A binding site made of acidic side chains interspersed with hydrophobic ones poses a double problem: a partner must accommodate charges that are well solvated by water while also covering the nonpolar surface between them. Such a largely helical site was examined here on translation initiation factor IF-2 from Caerostris, possibly a single domain of that protein, with a 125-residue nanobody as the binder. All structures were modeled, and the effects on binding are estimates that have not been tested by experiment.

Target sequence: MSVSNIFKKRDLKTVAEELGLSIPASVTILELKDLIINSTVCKDDAEFVKEILATAVEERKQREELEKDEREKKFELEKKRLDNELELARIRAREIPSDLTETSNS

Starting nanobody: QVQLVESGGGSVQAGGSLRLSCAASGSVSSIKIYGWFRQAPGKEREGVAALRTDDGSTYYANSVKGRFTVSLDNAKNTVYLQMNSLKPEDTALYYCAAQRYDIRSPLTPRLLRYWGQGTQVTVSA

Predicted complex (target, then binder):
């Protein structure tokens, strides 16, 4: 497998499951790599398995980038909403009830 | 090695029907899965329908269930996609794909090894 691709455990687990491999309930990243490498599909077509692993990583990175963009949009919208609420509070704090101005003499 | 050639694409009005064909050649006896996939402009390729060659099990995307039927003619090594009650959202480039191994998710595009060049289906309102 290419050293240039950083595989997360969930990438390896997803691919192993999609290839129909039996995955132990408690498994390490190294064990998952070994499971995939020793599979019949990998022995017969290692380049295909490398490609589906690389594609799974790329799809995860694209999803993470979209989620980051959505979080940033959501944060900016929430910030704008809070800024508007603060400005409304400042406006209301400047309004002096007429009864307070009438009663404040001596 | 497996080659796949799609045919039968075209233009049809909404509510119409179309039948796609995919002729397989080469090492076809090793194929365990045939699938149909589609890609609309600006969208990711998605699984539409698939068939396991050993027991005839079929799989469909929810968006096409009840409207599309996948079938295989073993004598001709040809897989078909019958598309009924077509909608404008079915407009896409349709691909035939195949796999020699029993994968768990036949509608997941990255798990299919062999791909055709695609045939265009256009459904007008």
């Amino acid at each position: 497998m290419s050293v240039s691709n950083i595989f997360k455990k969930r990438d390896l687990k997803t691919v192993a499951e999609e290839l129909g491999l039996s995955i132990p309930a408690s498994v390490t990243i190294l064990e998952l790599k070994d499971l995939i490498i020793n599979s019949t599909v990998c022995k017969d077509d290692a380049e295909f398995v490398k490609e589906i692993l690389a594609t799974a990583v790329e799809e995860r990175k694209q999803r993470e980038e979209l989620e980051k963009d959505e979080r940033e949009k959501k944060f900016e919208l929430e910030k704008k909403r809070l800024d508007n609420e603060l400005e409304l509070a400042r406006i209301r704090a400047r309004e002096i009830p007429s009864d307070l101005t009438e009663t404040s003499n001596s | 090695q497996v080659q796949l050639v799609e045919s039968g694409g075209g233009s049809v009005q909404a509510g119409g029907s179309l039948r796609l064909s995919c002729a397989a050649s080469g090492s076809v006896s090793s194929i365990k899965i045939y699938g149909w996939f589609r890609q609309a402009p600006g969208k990711e390729r998605e699984g539409v329908a698939a068939l396991r060659t050993d027991d005839g099990s079929t799989y469909y995307a929810n968006s096409v269930k009840g409207r599309f039927t996948v079938s295989l003619d073993n004598a001709k090594n040809t897989v078909y996609l019958q598309m009924n009650s077509l909608k404008p959202e079915d407009t896409a480039l349709y691909y035939c794909a195949a796999q020699r191994y029993d994968i768990r998710s036949p509608l997941t595009p990255r798990l299919l090894r062999y791909w055709g060049q695609g045939t265009q289906v256009t459904v007008s309102a």

Residues are numbered sequentially along each chain rather than by an antibody scheme. Every substitution lay in the binder's CDR3 loop, and the starting nanobody served as the first working design.

## Round 1: I103Y/R113K

Binder I103 only grazed target E18, while R113 formed a salt bridge with target D45 and packed against F48. I103Y/R113K left predicted affinity essentially as it was and was not adopted. Y103 reached target L19, and K113 kept both of the arginine's contacts, as might be expected of another long cation.

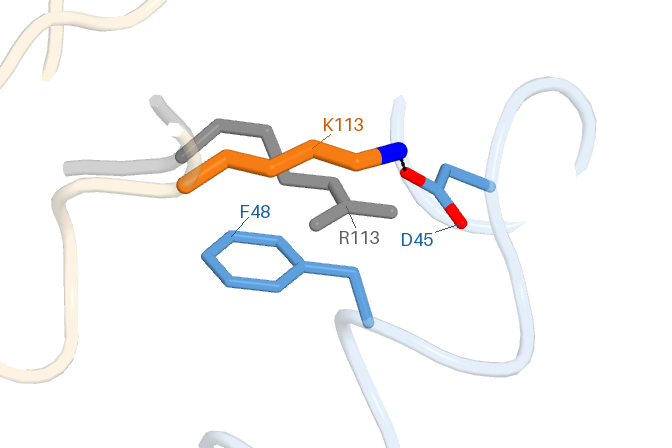
R113K beside target D45 and F48, with the old side chain in gray, the new one in orange and target residues in blue. Each close-up shows one of several predicted models, with close polar atoms joined by dashes; the description keeps to bonds found in a majority of the models.

## Round 2: R110K/L111F

Binder R110 paired with target E18 and E59 and rested on T55, and L111 packed against target E18 and I52. Carrying R110K/L111F, the nanobody was predicted to bind much like the working design, which was retained. The pose shifted: K110 paired with target E51 and E58 instead, and F111 added target T55. Elsewhere, binder Q99 met target F48 and the loop gained hydrogen bonds to E18, but binder Y101 no longer packed on target D44. Gains and losses may have offset each other.

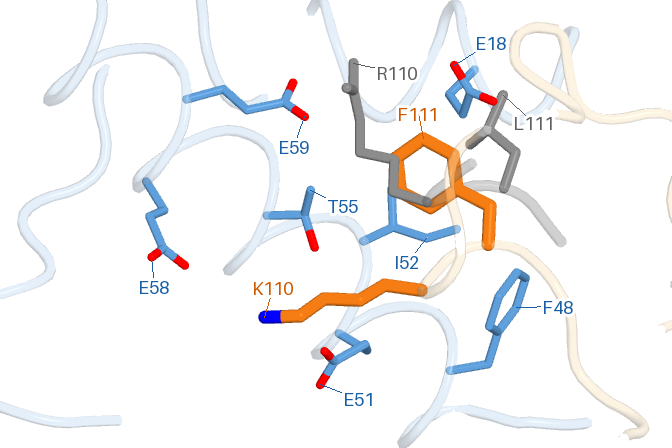
R110K/L111F with target E18, F48, E51, I52, T55, E58 and E59.

## Round 3: I103L

Binder I103, at the fringe of target E18, was exchanged for its isomer. The predicted effect on binding was neutral, and isoleucine stayed. L103 made equally little contact, suggesting that branching mattered little here.

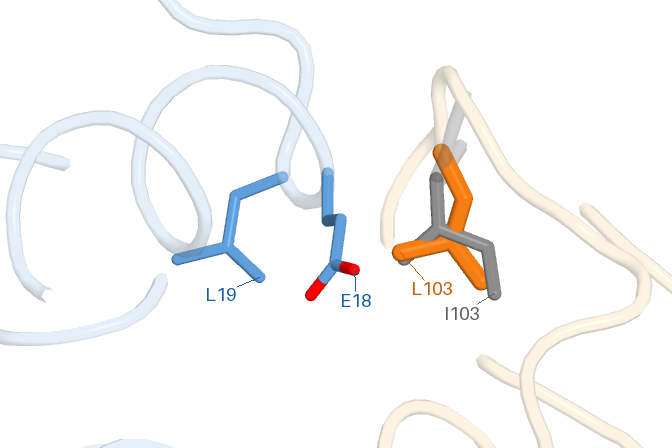
I103L near target E18 and L19.

## Round 4: R104L/L111R

Binder R104 lay against target E17 and E18, sharing a backbone hydrogen bond with the latter, and L111 covered target E18 and I52. If R104L/L111R were made, binding would probably be compromised, so the pair was dropped. No reliable pose emerged. A charge beside target I52 could have been costly, but the two substitutions were not separated.

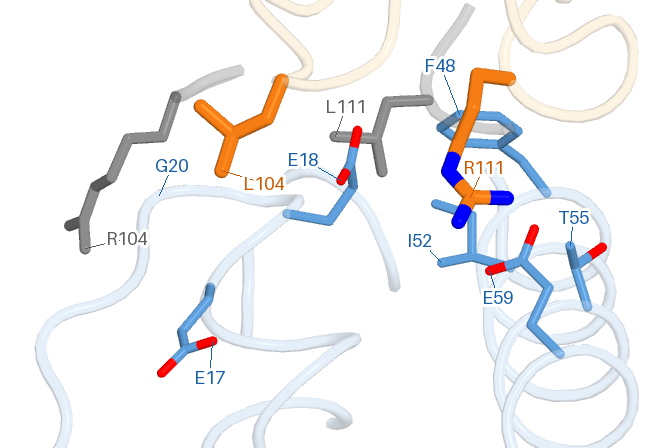
R104L/L111R with target E17, E18, G20, F48 and I52.

## Round 5: T108Y/R110L

Binder T108 scarcely reached target E18, whereas R110 bridged target E18 and E59. T108Y/R110L weakened predicted affinity and was discarded. The model gave no dependable placement. Leucine cannot form salt bridges, although the bulkier tyrosine might also have contributed.

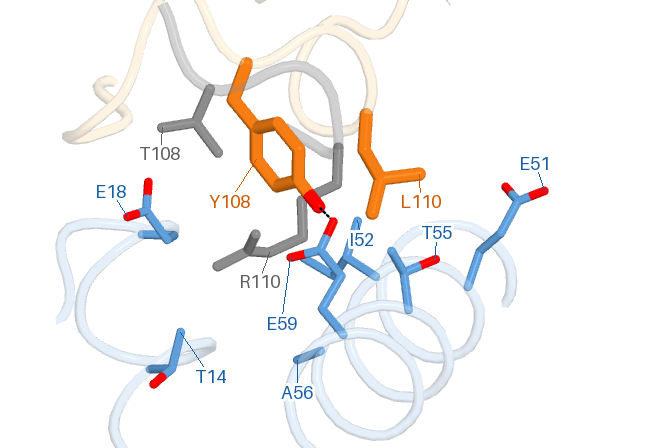
T108Y/R110L with target E18, I52, T55 and E59.

## Round 6: D102S/L111M

Binder D102 had marginal contact with target L19, and L111 sat on target E18 and I52. With D102S/L111M, the nanobody was probably neither a stronger nor a weaker binder, and the working design stood. S102 remained peripheral. M111 extended the packing to target L19, without a net predicted benefit for the pair.

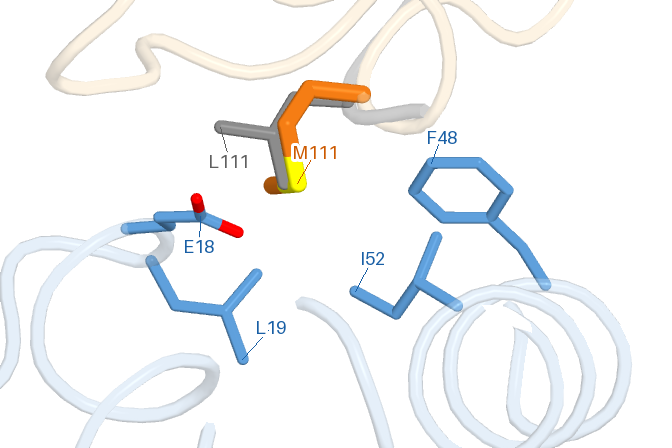
L111M with target E18, L19, F48 and I52.

## Round 7: L111H

Binder L111, packed against target E18 and I52, was this time replaced alone. The computed effect of L111H on binding was detrimental, and it was rejected. The pose became uncertain. A polar imidazole plausibly suited the surface of I52 less well than leucine, phenylalanine or methionine.

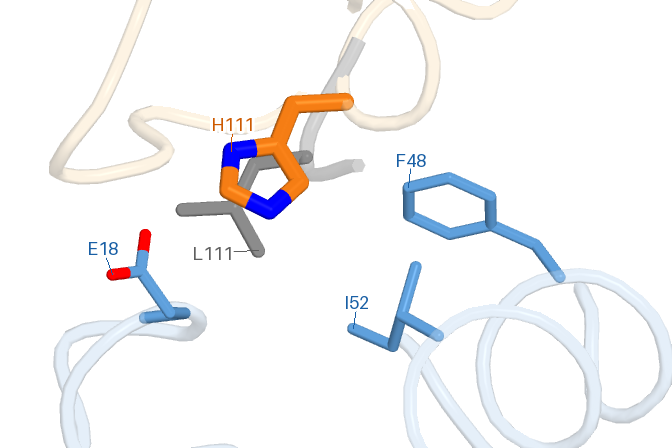
L111H with target E18, F48 and I52.

## Round 8: I103R

Binder I103 lay just within reach of target E18. Were I103R introduced, binding would be expected to suffer, and it was not kept. No trustworthy pose was obtained, leaving the cause unclear. Proximity to a glutamate was apparently not enough to make an added cation useful.

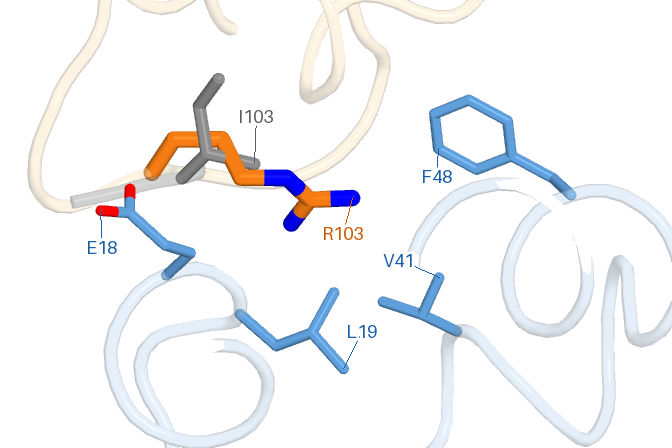
I103R with target E18, L19, V41 and F48.

## Round 9: R110G

R110G removed the binder side chain that linked target E18 and E59 across T55. It lowered predicted affinity and was set aside. The complex could not be modeled with confidence. Glycine offers neither charge nor side-chain packing, and may also have loosened the loop.

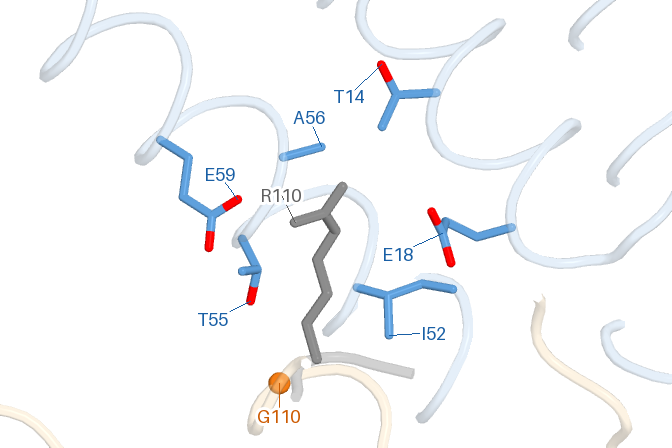
R110G with target E18, I52, T55 and E59.

## Round 10: S105A

Binder S105 made only glancing contact with target E18. Carrying S105A, the nanobody was probably a stronger binder, and it became the working design. A105 packed on target E18, and binder R110 gained contact with target I52. Losing the hydroxyl may have let the loop settle closer against the glutamate.

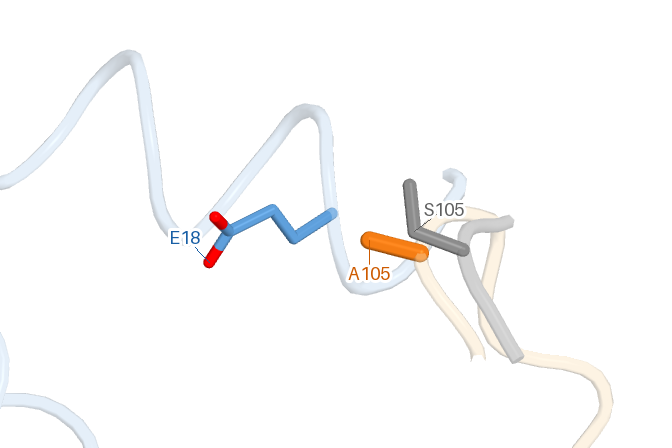
S105A beside target E18.

## Round 11: R113P

Binder R113 paired with target D45 and lay against F48. The predicted effect of R113P was severely detrimental, so arginine was retained. No credible pose remained. Unlike lysine, proline cannot supply the salt bridge, and its ring could have distorted the end of the loop.

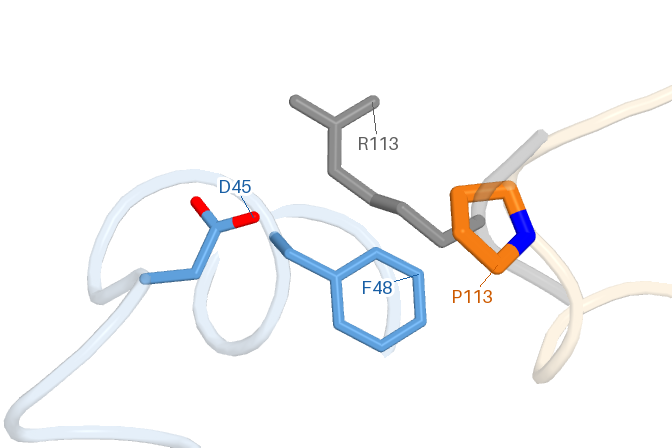
R113P with target D45 and F48.

## Round 12: R110Y

Binder R110 now packed on target I52, T55 and A56 while still bridging E18 and E59. If R110Y were made, binding would probably be impaired, and the working design was left unchanged. Y110 packed on target I52, T55 and E59 but formed neither salt bridge, implying that packing could not replace the charge.

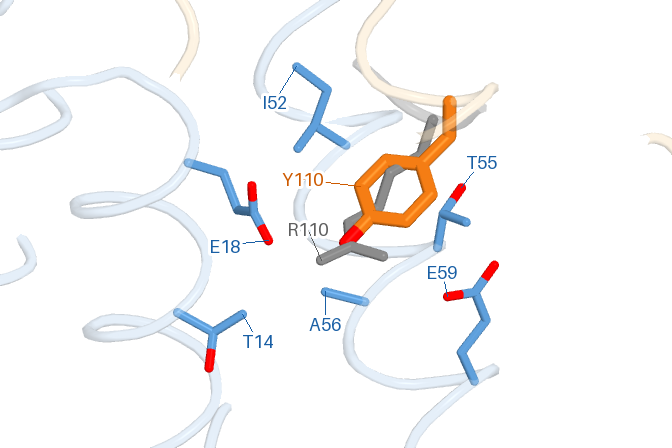
R110Y with target E18, I52, T55, A56 and E59.

## Round 13: R110L

Binder R110, with those same salt bridges and packing contacts, was replaced by leucine alone. R110L sharply reduced predicted affinity and was not carried forward. The binder had no well-defined position. As with glycine and tyrosine, the likely cost was the loss of a cation among the target's glutamates.

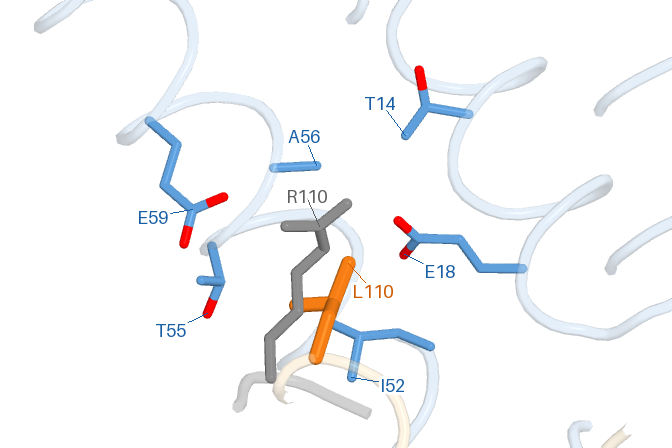
R110L with target E18, I52, T55, A56 and E59.

## Round 14: Y101H/L111M

Binder Y101 packed on target V41 and D44 and hydrogen-bonded to D44, while L111 contacted target E18 and I52. With Y101H/L111M, the nanobody was predicted to bind more tightly, and both substitutions entered the working design. H101 preserved the tyrosine's contacts and added target T40, and M111 again reached target L19. Binder R100 gained a salt bridge with target D44, I103 met target L19, and A105 formed a backbone hydrogen bond with target E18. The smaller ring may have allowed closer seating, but neither substitution was tested alone.

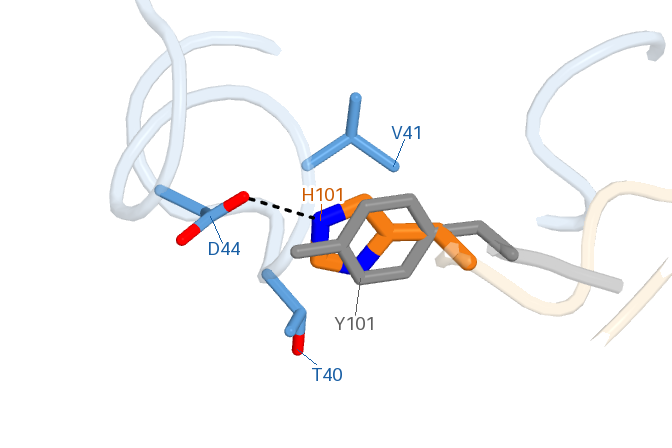
Y101H with target T40, V41 and D44.

## Round 15: R104N/A105T

Binder R104 packed on target E18 and G20, A105 packed on E18, and each shared a backbone hydrogen bond with E18. The modeled effect of R104N/A105T on binding was favorable, and the pair was adopted. N104 kept the arginine's contacts and added a hydrogen bond to the backbone of target E17. T105 still packed on E18 but lacked the backbone bond, and binder I103 lost target L19. The short amide plausibly suited the exposed backbone near the helix end, although the credit could not be divided.

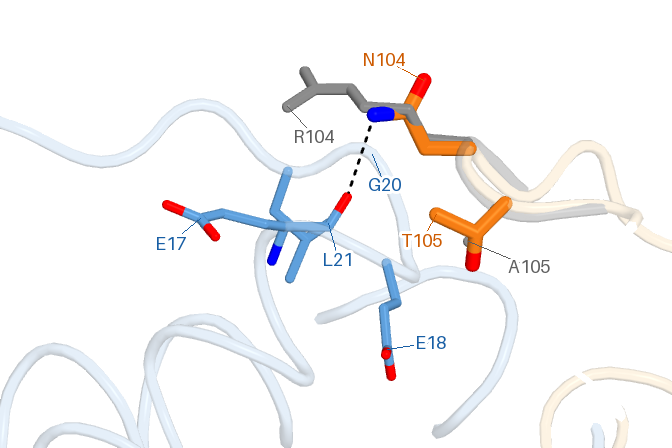
R104N/A105T with target E17, E18, G20 and L21.

## Round 16: N104R/R110Y

Binder N104 hydrogen-bonded to the target backbone at E17 and E18, and R110 bridged target E18 and E59. If N104R/R110Y were made, binding would probably be heavily compromised, so neither was kept. R104 lost the bond to E17 and contact with G20, Y110 lost both salt bridges, and binder M111 lost target L19. New hydrogen bonds from binder T105 to target E18 apparently did not compensate. Round 12 suggested that R110Y explained at least part of the decline.

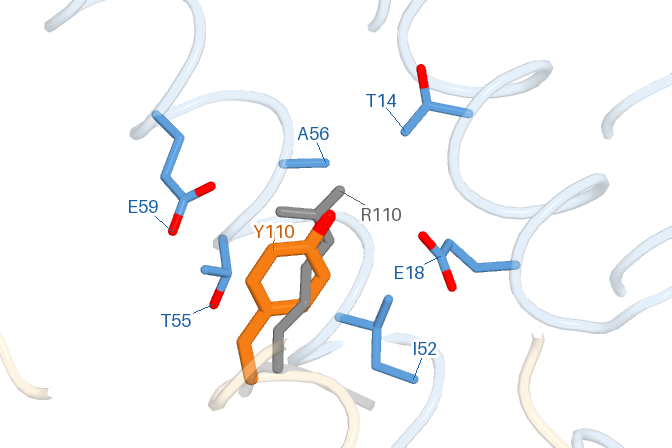
R110Y with target E18, I52, T55, A56 and E59.

## Final design and site preferences

The best design came from round 15 and differed from the start by Y101H/R104N/S105T/L111M. It was predicted to bind far better than the starting nanobody, with moderate confidence in the modeled interface.

Final nanobody: QVQLVESGGGSVQAGGSLRLSCAASGSVSSIKIYGWFRQAPGKEREGVAALRTDDGSTYYANSVKGRFTVSLDNAKNTVYLQMNSLKPEDTALYYCAAQRHDINTPLTPRMLRYWGQGTQVTVSA

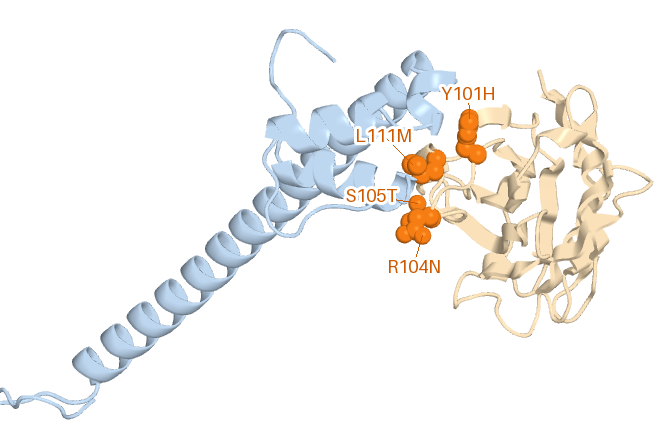
The final complex, with the target in pale blue, the binder in pale orange and side chains that differ from the start as orange spheres.

The predictions favored long cations at binder positions 110 and 113, where arginine paired with target E18/E59 and D45, respectively, and lysine appeared tolerable. Between them, position 111 favored a hydrophobic side chain, with methionine covering target E18, L19 and I52. Target D44 was engaged by binder R100 and by H101, a hydrogen-bonding ring that also packed on target V41. Around target E17 and E18, the preferred combination was a short amide at binder 104 and a small packing residue at 105. The models argued against uncharged residues at binder 110, proline at 113, arginine at 103, and histidine or possibly arginine at 111. Positive charge thus appeared useful where it formed defined salt bridges, rather than everywhere on this acidic surface.